Side-chain replacements in a minibinder against an HPt domain-containing protein

The target is an HPt domain-containing protein from Gammaproteobacteria.

Target sequence: MNEPVLDLVVFDEISNLMEGALSEFIDTYLENSPKLLKNIDQSLSQGDLSGVFHSAHQLKGGSGSIGAMQVFQLAKKIEALSRAGSAEGIDRQVSELQLAFDRVAAELRTYQ

Starting binder sequence: MLLERGKVKVFRLDNGSYIKVEVDSDDNLVFYVKDKDDTYTEEDLKKILYHIARFFVGSSNELEVEKKEIKDENGVVVEKRYKFVIKIR

Co-folded model of the target and the binder:
Amino acid sequence: MNEPVLDLVVFDEISNLMEGALSEFIDTYLENSPKLLKNIDQSLSQGDLSGVFHSAHQLKGGSGSIGAMQVFQLAKKIEALSRAGSAEGIDRQVSELQLAFDRVAAELRTYQ
Amino acid sequence: MLLERGKVKVFRLDNGSYIKVEVDSDDNLVFYVKDKDDTYTEEDLKKILYHIARFFVGSSNELEVEKKEIKDENGVVVEKRYKFVIKIR
């Protein structure tokens, strides 16, 4: 993974745009992302690749908006695998995804 | 849905301006915006809203916009209110 944990070019842009609402923007990402990760795990265990796709798509979008590029790239990969109907390798990507989220969550909290 | 019906998320901007986000009865993402003191252009607001929407739906969708201006007794705009709707499907 060659992506930064938090892309500061992206993050500084949204930070300037949100101004006084930045902390609430960060809170929204930190509240939503664990729900999406849980949904990916549950959908995968049920063989529901459509559910995996949907949750990965949402996580990808939110991660791109805030600059969480490691999470973004992993979610993008899971999205592509689930869209292709390939369940192989998704569980390893999900394990890496959880670690990437933990890293960016720690960094994001420093800006609140 | 990451935002349940009946739940409202509020983003408090500077100067008392805010964005409220909720899900309507048709499962659309609805934003109610108060722009106090004419601080934000519609284009600036759309940028903010697309970023917020990506948290809930993952991508940008077409926005439907309703605008209202609130004027003082001299016809000067003192507040703008917007309703933006993003259809989830």

Every structure and every verdict on binding here comes from computation, and none from an experiment.

The first design makes the replacement I48W in the binder's helix, and it comes out far behind the starting binder in the prediction. Ile48 rests against the target's Leu17 and Met18, whereas with tryptophan no reliable binding arrangement emerges. Both side chains are hydrophobic, so the likely trouble is shape: a broad, rigid indole may not fit where a compact branched group does.

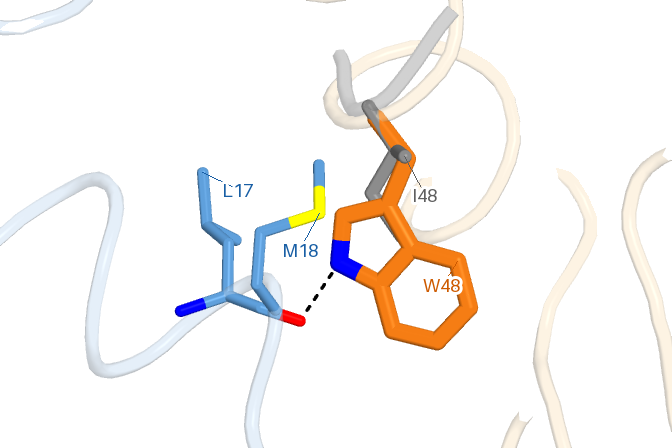
I48W beside target Leu17 and Met18, with the old side chain in gray, the new one in orange and the target's residues in blue. Dashes in these pictures mark polar contacts in a single prediction; the text goes by what most predictions agree on, which may be fewer bonds.

L2Q, in the loop at the binder's N-terminus, is computed to be unfavorable. Leu2 lies against the target's Asn32, Lys35 and Leu36, and glutamine keeps only the contact with Leu36. Leucine can cover both another leucine and the carbon stretch of a lysine, a job for which a polar amide is probably less suited.

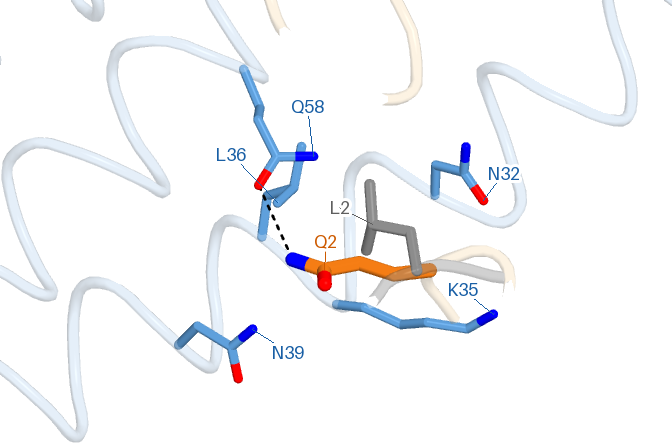
L2Q with target Asn32, Lys35, Leu36, Asn39 and Gln58.

With F11K, in the binder's first strand, the design falls far behind in the prediction. Phe11 sits among the target's Met18, Glu24, Phe25 and Thr28, and the lysine variant cannot be placed on the target with any confidence. Although Glu24 offers an opposite charge, much of this patch is nonpolar, and a flexible, charged chain is presumably a poor substitute for a flat ring.

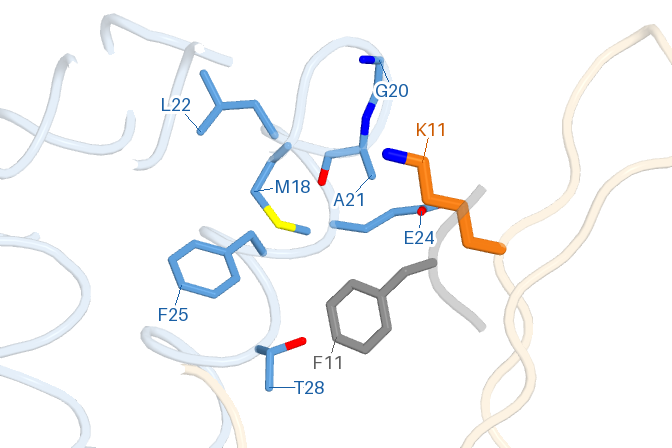
F11K overlaid on the earlier design's pose, with target residues including Met18, Glu24, Phe25 and Thr28.

F11Y is computed to be strongly favorable, and this becomes the best design so far. Tyr11 still lies against the target's Glu24 and Phe25. It gives up the contact with Met18, but now forms a hydrogen bond to Thr28, which phenylalanine only leaned on. The gain plausibly comes from keeping the ring while adding a hydroxyl where a polar partner is within reach. The following designs carry Tyr11 forward.

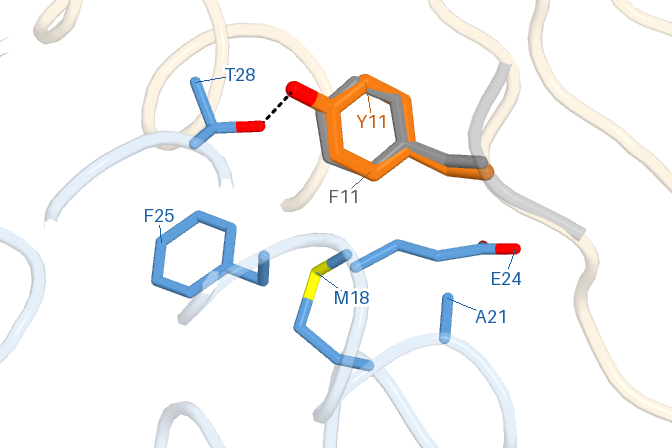
F11Y with target Met18, Ala21, Glu24, Phe25 and Thr28.

The replacement F56L, in the binder's helix, comes out far behind the best design so far in the prediction. Leu56 retains the backbone hydrogen bond to the target's Gln58 but loses the contact that Phe56 makes with Thr28. Elsewhere, binder Leu2 lets go of target Lys35 and binder Ile52 of target Met18. New contacts, including one between binder Asp44 and target Leu17, do not compensate. Leucine seems to lack the reach or the flat face needed here.

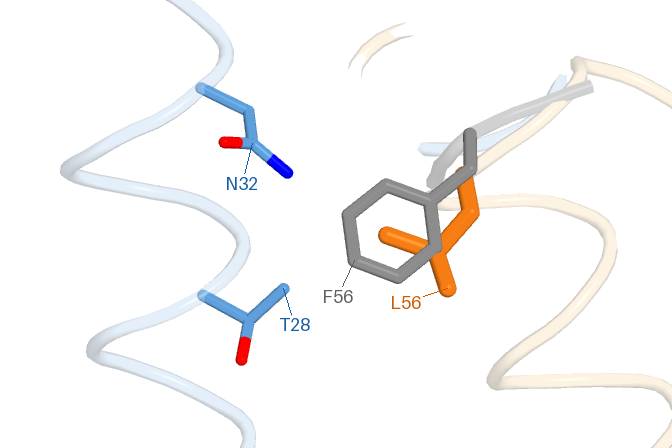
F56L with target Thr28 and Asn32.

L13R, in the first strand, leaves the prediction essentially unchanged and is not kept. Leu13 only grazes the target's Met18, Glu19 and Ala21, while arginine settles against Glu19 and Gly20 and forms a salt bridge with Glu19. Binder Asp14 also stops crowding the like charge of Glu19. However, Asp14 loses its hydrogen bond to the backbone of target Gly20, and binder Arg12 loses its backbone pairing with target Ala21. The gains and losses may simply cancel.

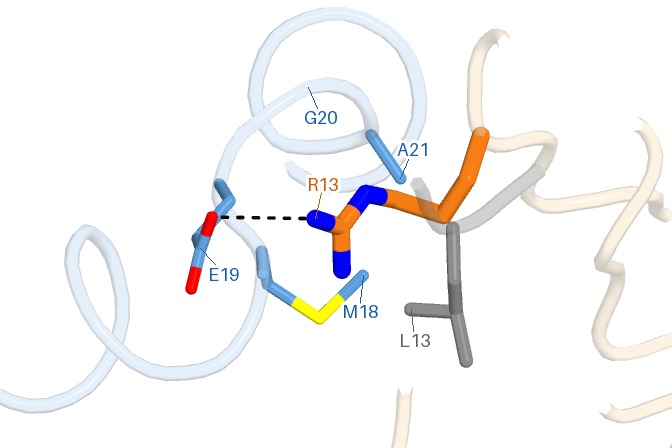
L13R with target Met18, Glu19, Gly20 and Ala21.

Y11W is computed to be strongly unfavorable. Tryptophan touches the target's Met18, Ala21, Glu24 and Thr28, but tyrosine's hydrogen bond to Thr28 and its contact with Phe25 are gone. Next door, binder Arg12 loses both its backbone pairing with target Ala21 and its salt bridge with Glu24, and binder Tyr40 no longer hydrogen bonds to target Glu19. The larger ring system appears to find room at its neighbors' expense, so being aromatic is not enough.

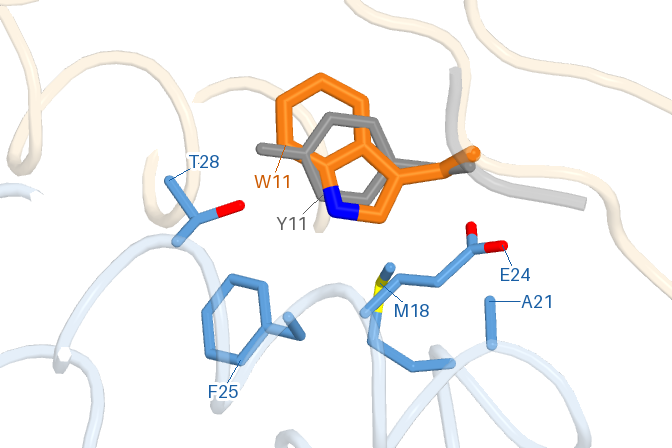
Y11W with target Met18, Ala21, Glu24, Phe25 and Thr28.

For F56K, the prediction puts the design far behind. Phe56 contacts the target's Thr28 and bonds through its backbone to Gln58, but the lysine variant yields no trustworthy complex to inspect. Since leucine also does poorly here, the new charge is unlikely to be the whole story. Both results suggest that the ring itself matters.

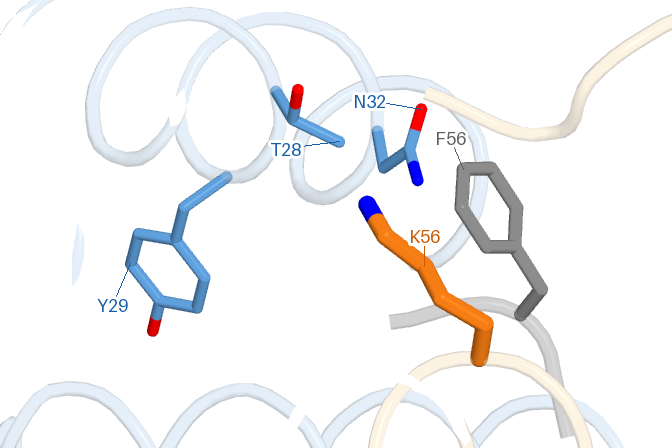
F56K overlaid on the earlier design's pose, with target Thr28, Tyr29 and Asn32.

I48Y comes out well behind in the prediction, a large loss. Tyrosine stays against the target's Leu17 but misses Met18, which isoleucine also covers. Binder Ile52 loses Met18 too, and binder Leu2 and Tyr40 stop resting against target Lys35 and Glu19, respectively. Together with tryptophan, this points to a site that suits a compact aliphatic group better than a bulky aromatic one.

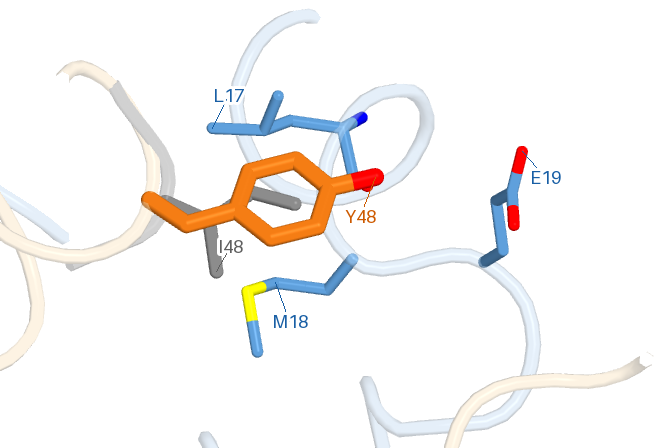
I48Y with target Leu17, Met18 and Glu19.

R54D, which reverses a charge on the binder's helix, is computed to be unfavorable. Arg54 lies against the target's Gly61. Aspartate keeps that contact and adds one with Ser65, along with a backbone-to-backbone hydrogen bond to Gly62, while binder Tyr40 no longer nestles against target Glu19. These contacts do not explain the decline. One possibility is that a target rich in acidic residues disfavors extra negative charge.

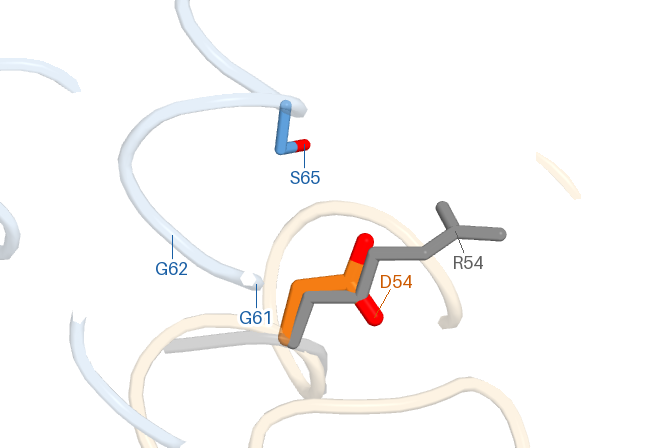
R54D with target Gly61, Gly62 and Ser65.

The design with L2K trails far behind in the prediction. Where leucine covers the target's Asn32, Lys35 and Leu36, lysine finds no lasting contact, perhaps because it brings a positive charge near Lys35 while offering less nonpolar surface. Binder Met1 picks up contacts with target Lys35 and Gln58, but the binder's Arg12, Lys47 and Ile52 each lose an interaction farther away.

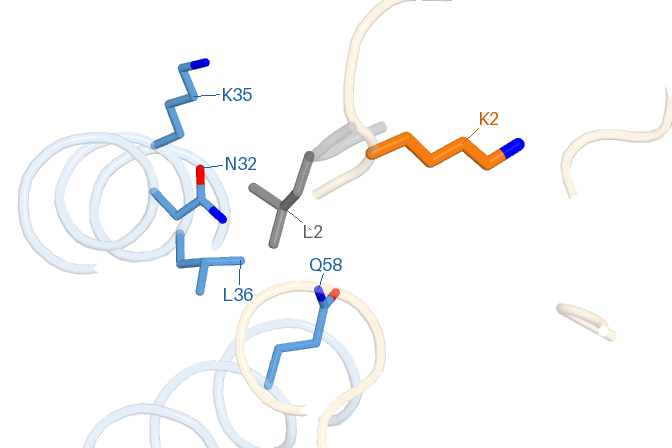
L2K with target Asn32, Lys35, Leu36 and Gln58.

L2Q, now made in the binder that carries Tyr11, is again computed to be unfavorable. This time glutamine keeps leucine's contacts with the target's Asn32, Lys35 and Leu36, and binder Phe55 gains a backbone hydrogen bond to target Gln58. Missing contacts therefore cannot account for the result. Across glutamine and lysine, the more consistent reading is that this position benefits from a hydrophobic side chain.

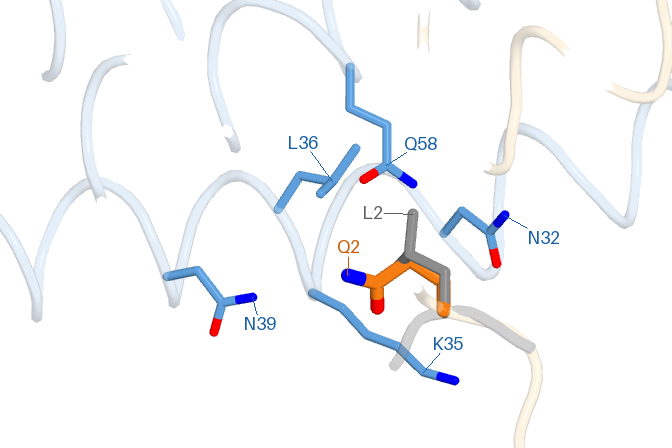
L2Q in the Tyr11 binder, with target Asn32, Lys35, Leu36, Asn39 and Gln58.

G58M, in the loop after the binder's helix, comes out about level in the prediction, so glycine stays. Binder Gly58 only brushes the target's His57, Gln58 and Gly61. Methionine reaches the target's Phe53, His54 and His57 and makes a backbone hydrogen bond to His57. The added contact brings no clear benefit, possibly because holding a flexible side chain still at the rim costs about as much as it returns.

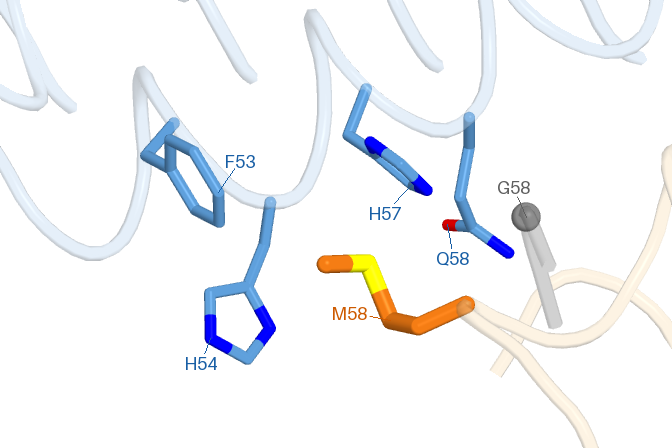
G58M with target Phe53, His54, His57 and Gln58, the old binder overlaid on the new pose.

K9R, in the first strand, is computed to be roughly neutral and is not carried forward. Arginine preserves lysine's salt bridge with the target's Glu31 and also touches and hydrogen bonds to Thr28. Binder Gly58 gains a backbone hydrogen bond to target His57, while binder Arg12 loses one to target Glu24. Either basic residue seems able to serve Glu31.

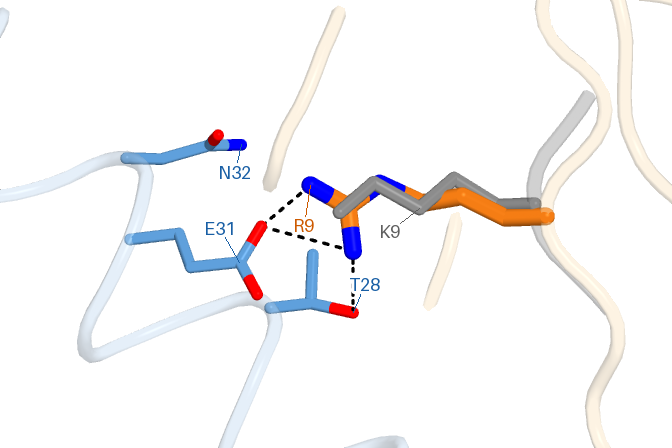
K9R with target Thr28, Glu31 and Asn32.

With F55L, in the binder's helix, the design comes out ahead in the prediction and becomes the best design so far. Leucine keeps phenylalanine's contacts with the target's Phe25, Thr28, Tyr29 and Gly62. Relative to the previous best, it adds a backbone hydrogen bond to target Asn32, and binder Arg54 pairs its backbone with that of target Gly62. The smaller side chain may let the helix seat more comfortably. Both bonds are also present in the starting binder, though, so they alone are not a full explanation. Leu55 is kept alongside Tyr11.

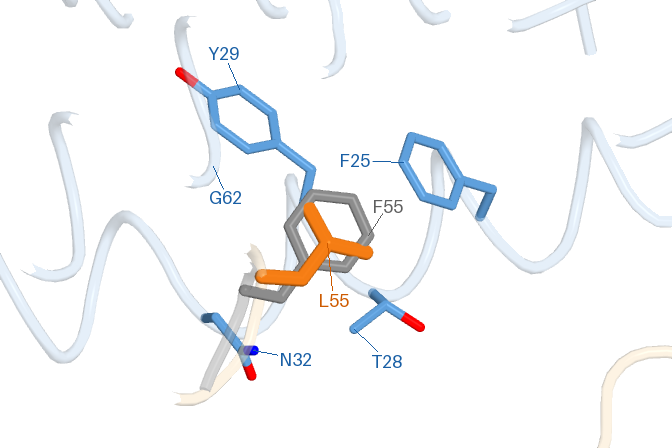
F55L with target Phe25, Thr28, Tyr29, Asn32 and Gly62.

Y11Q is computed to be strongly unfavorable. Tyrosine's contacts with the target's Glu24, Phe25 and Thr28 disappear, glutamine holds on to nothing consistently, and the binder shifts on the target. Binder Arg12 loses its backbone pairing with target Ala21, and binder Asp14 and Tyr40 lose interactions with target Glu19. Glutamine can form hydrogen bonds, but it seems that a polar group pays off here only when a ring of the right size holds it in place.

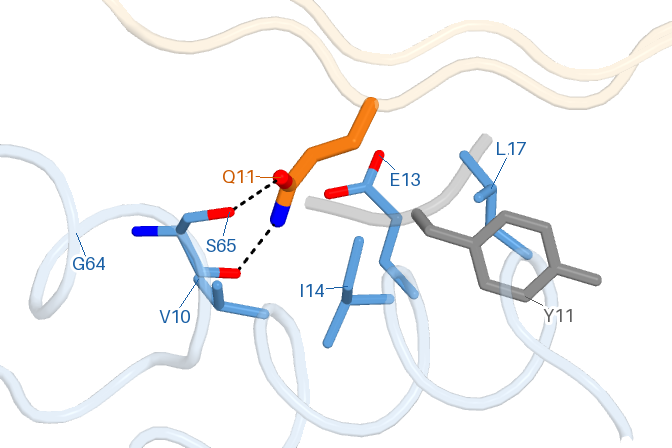
Y11Q with target Val10, Glu13, Ile14, Leu17, Gly64 and Ser65, the old binder overlaid on the new pose.

The best design overall is F11Y/F55L, which comes out far ahead of the starting binder in the prediction and has a confidently modelled interface.

Final binder sequence: MLLERGKVKVYRLDNGSYIKVEVDSDDNLVFYVKDKDDTYTEEDLKKILYHIARLFVGSSNELEVEKKEIKDENGVVVEKRYKFVIKIR

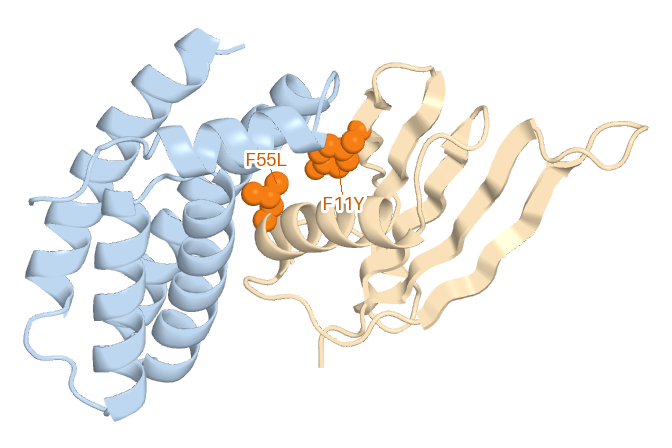
The whole final complex, with the target in pale blue, the binder in pale orange and the side chains that differ from the start as orange spheres.

For this target, the predictions favor closely fitted, largely hydrophobic side chains across the surface formed by its Leu17, Met18, Phe25, Thr28 and Tyr29. Binder position 11 does best with tyrosine, whose ring meets target Phe25 and which also hydrogen bonds to Thr28. In the binder's helix, position 48 favors isoleucine over large aromatics, position 55 favors leucine over phenylalanine, and position 56 favors phenylalanine. Binder Leu2 supplies a further hydrophobic contact at target Lys35 and Leu36. The binder's His51 and Ile52 also meet this surface throughout, although neither is varied.

Around that core, the predictions favor lysine or arginine at binder position 9, facing target Glu31, and arginine over aspartate at position 54. Binder Arg12's bonds to target Ala21 and Glu24 look worth preserving, since several poorer designs disturb them. The replacements to avoid are lysine at binder positions 2, 11 and 56, glutamine at 2 and 11, tryptophan at 11 and 48, tyrosine at 48 and leucine at 56. The extra rim contacts tried at positions 9, 13 and 58 bring no clear predicted gain, so side-chain fit in the core deserves attention first.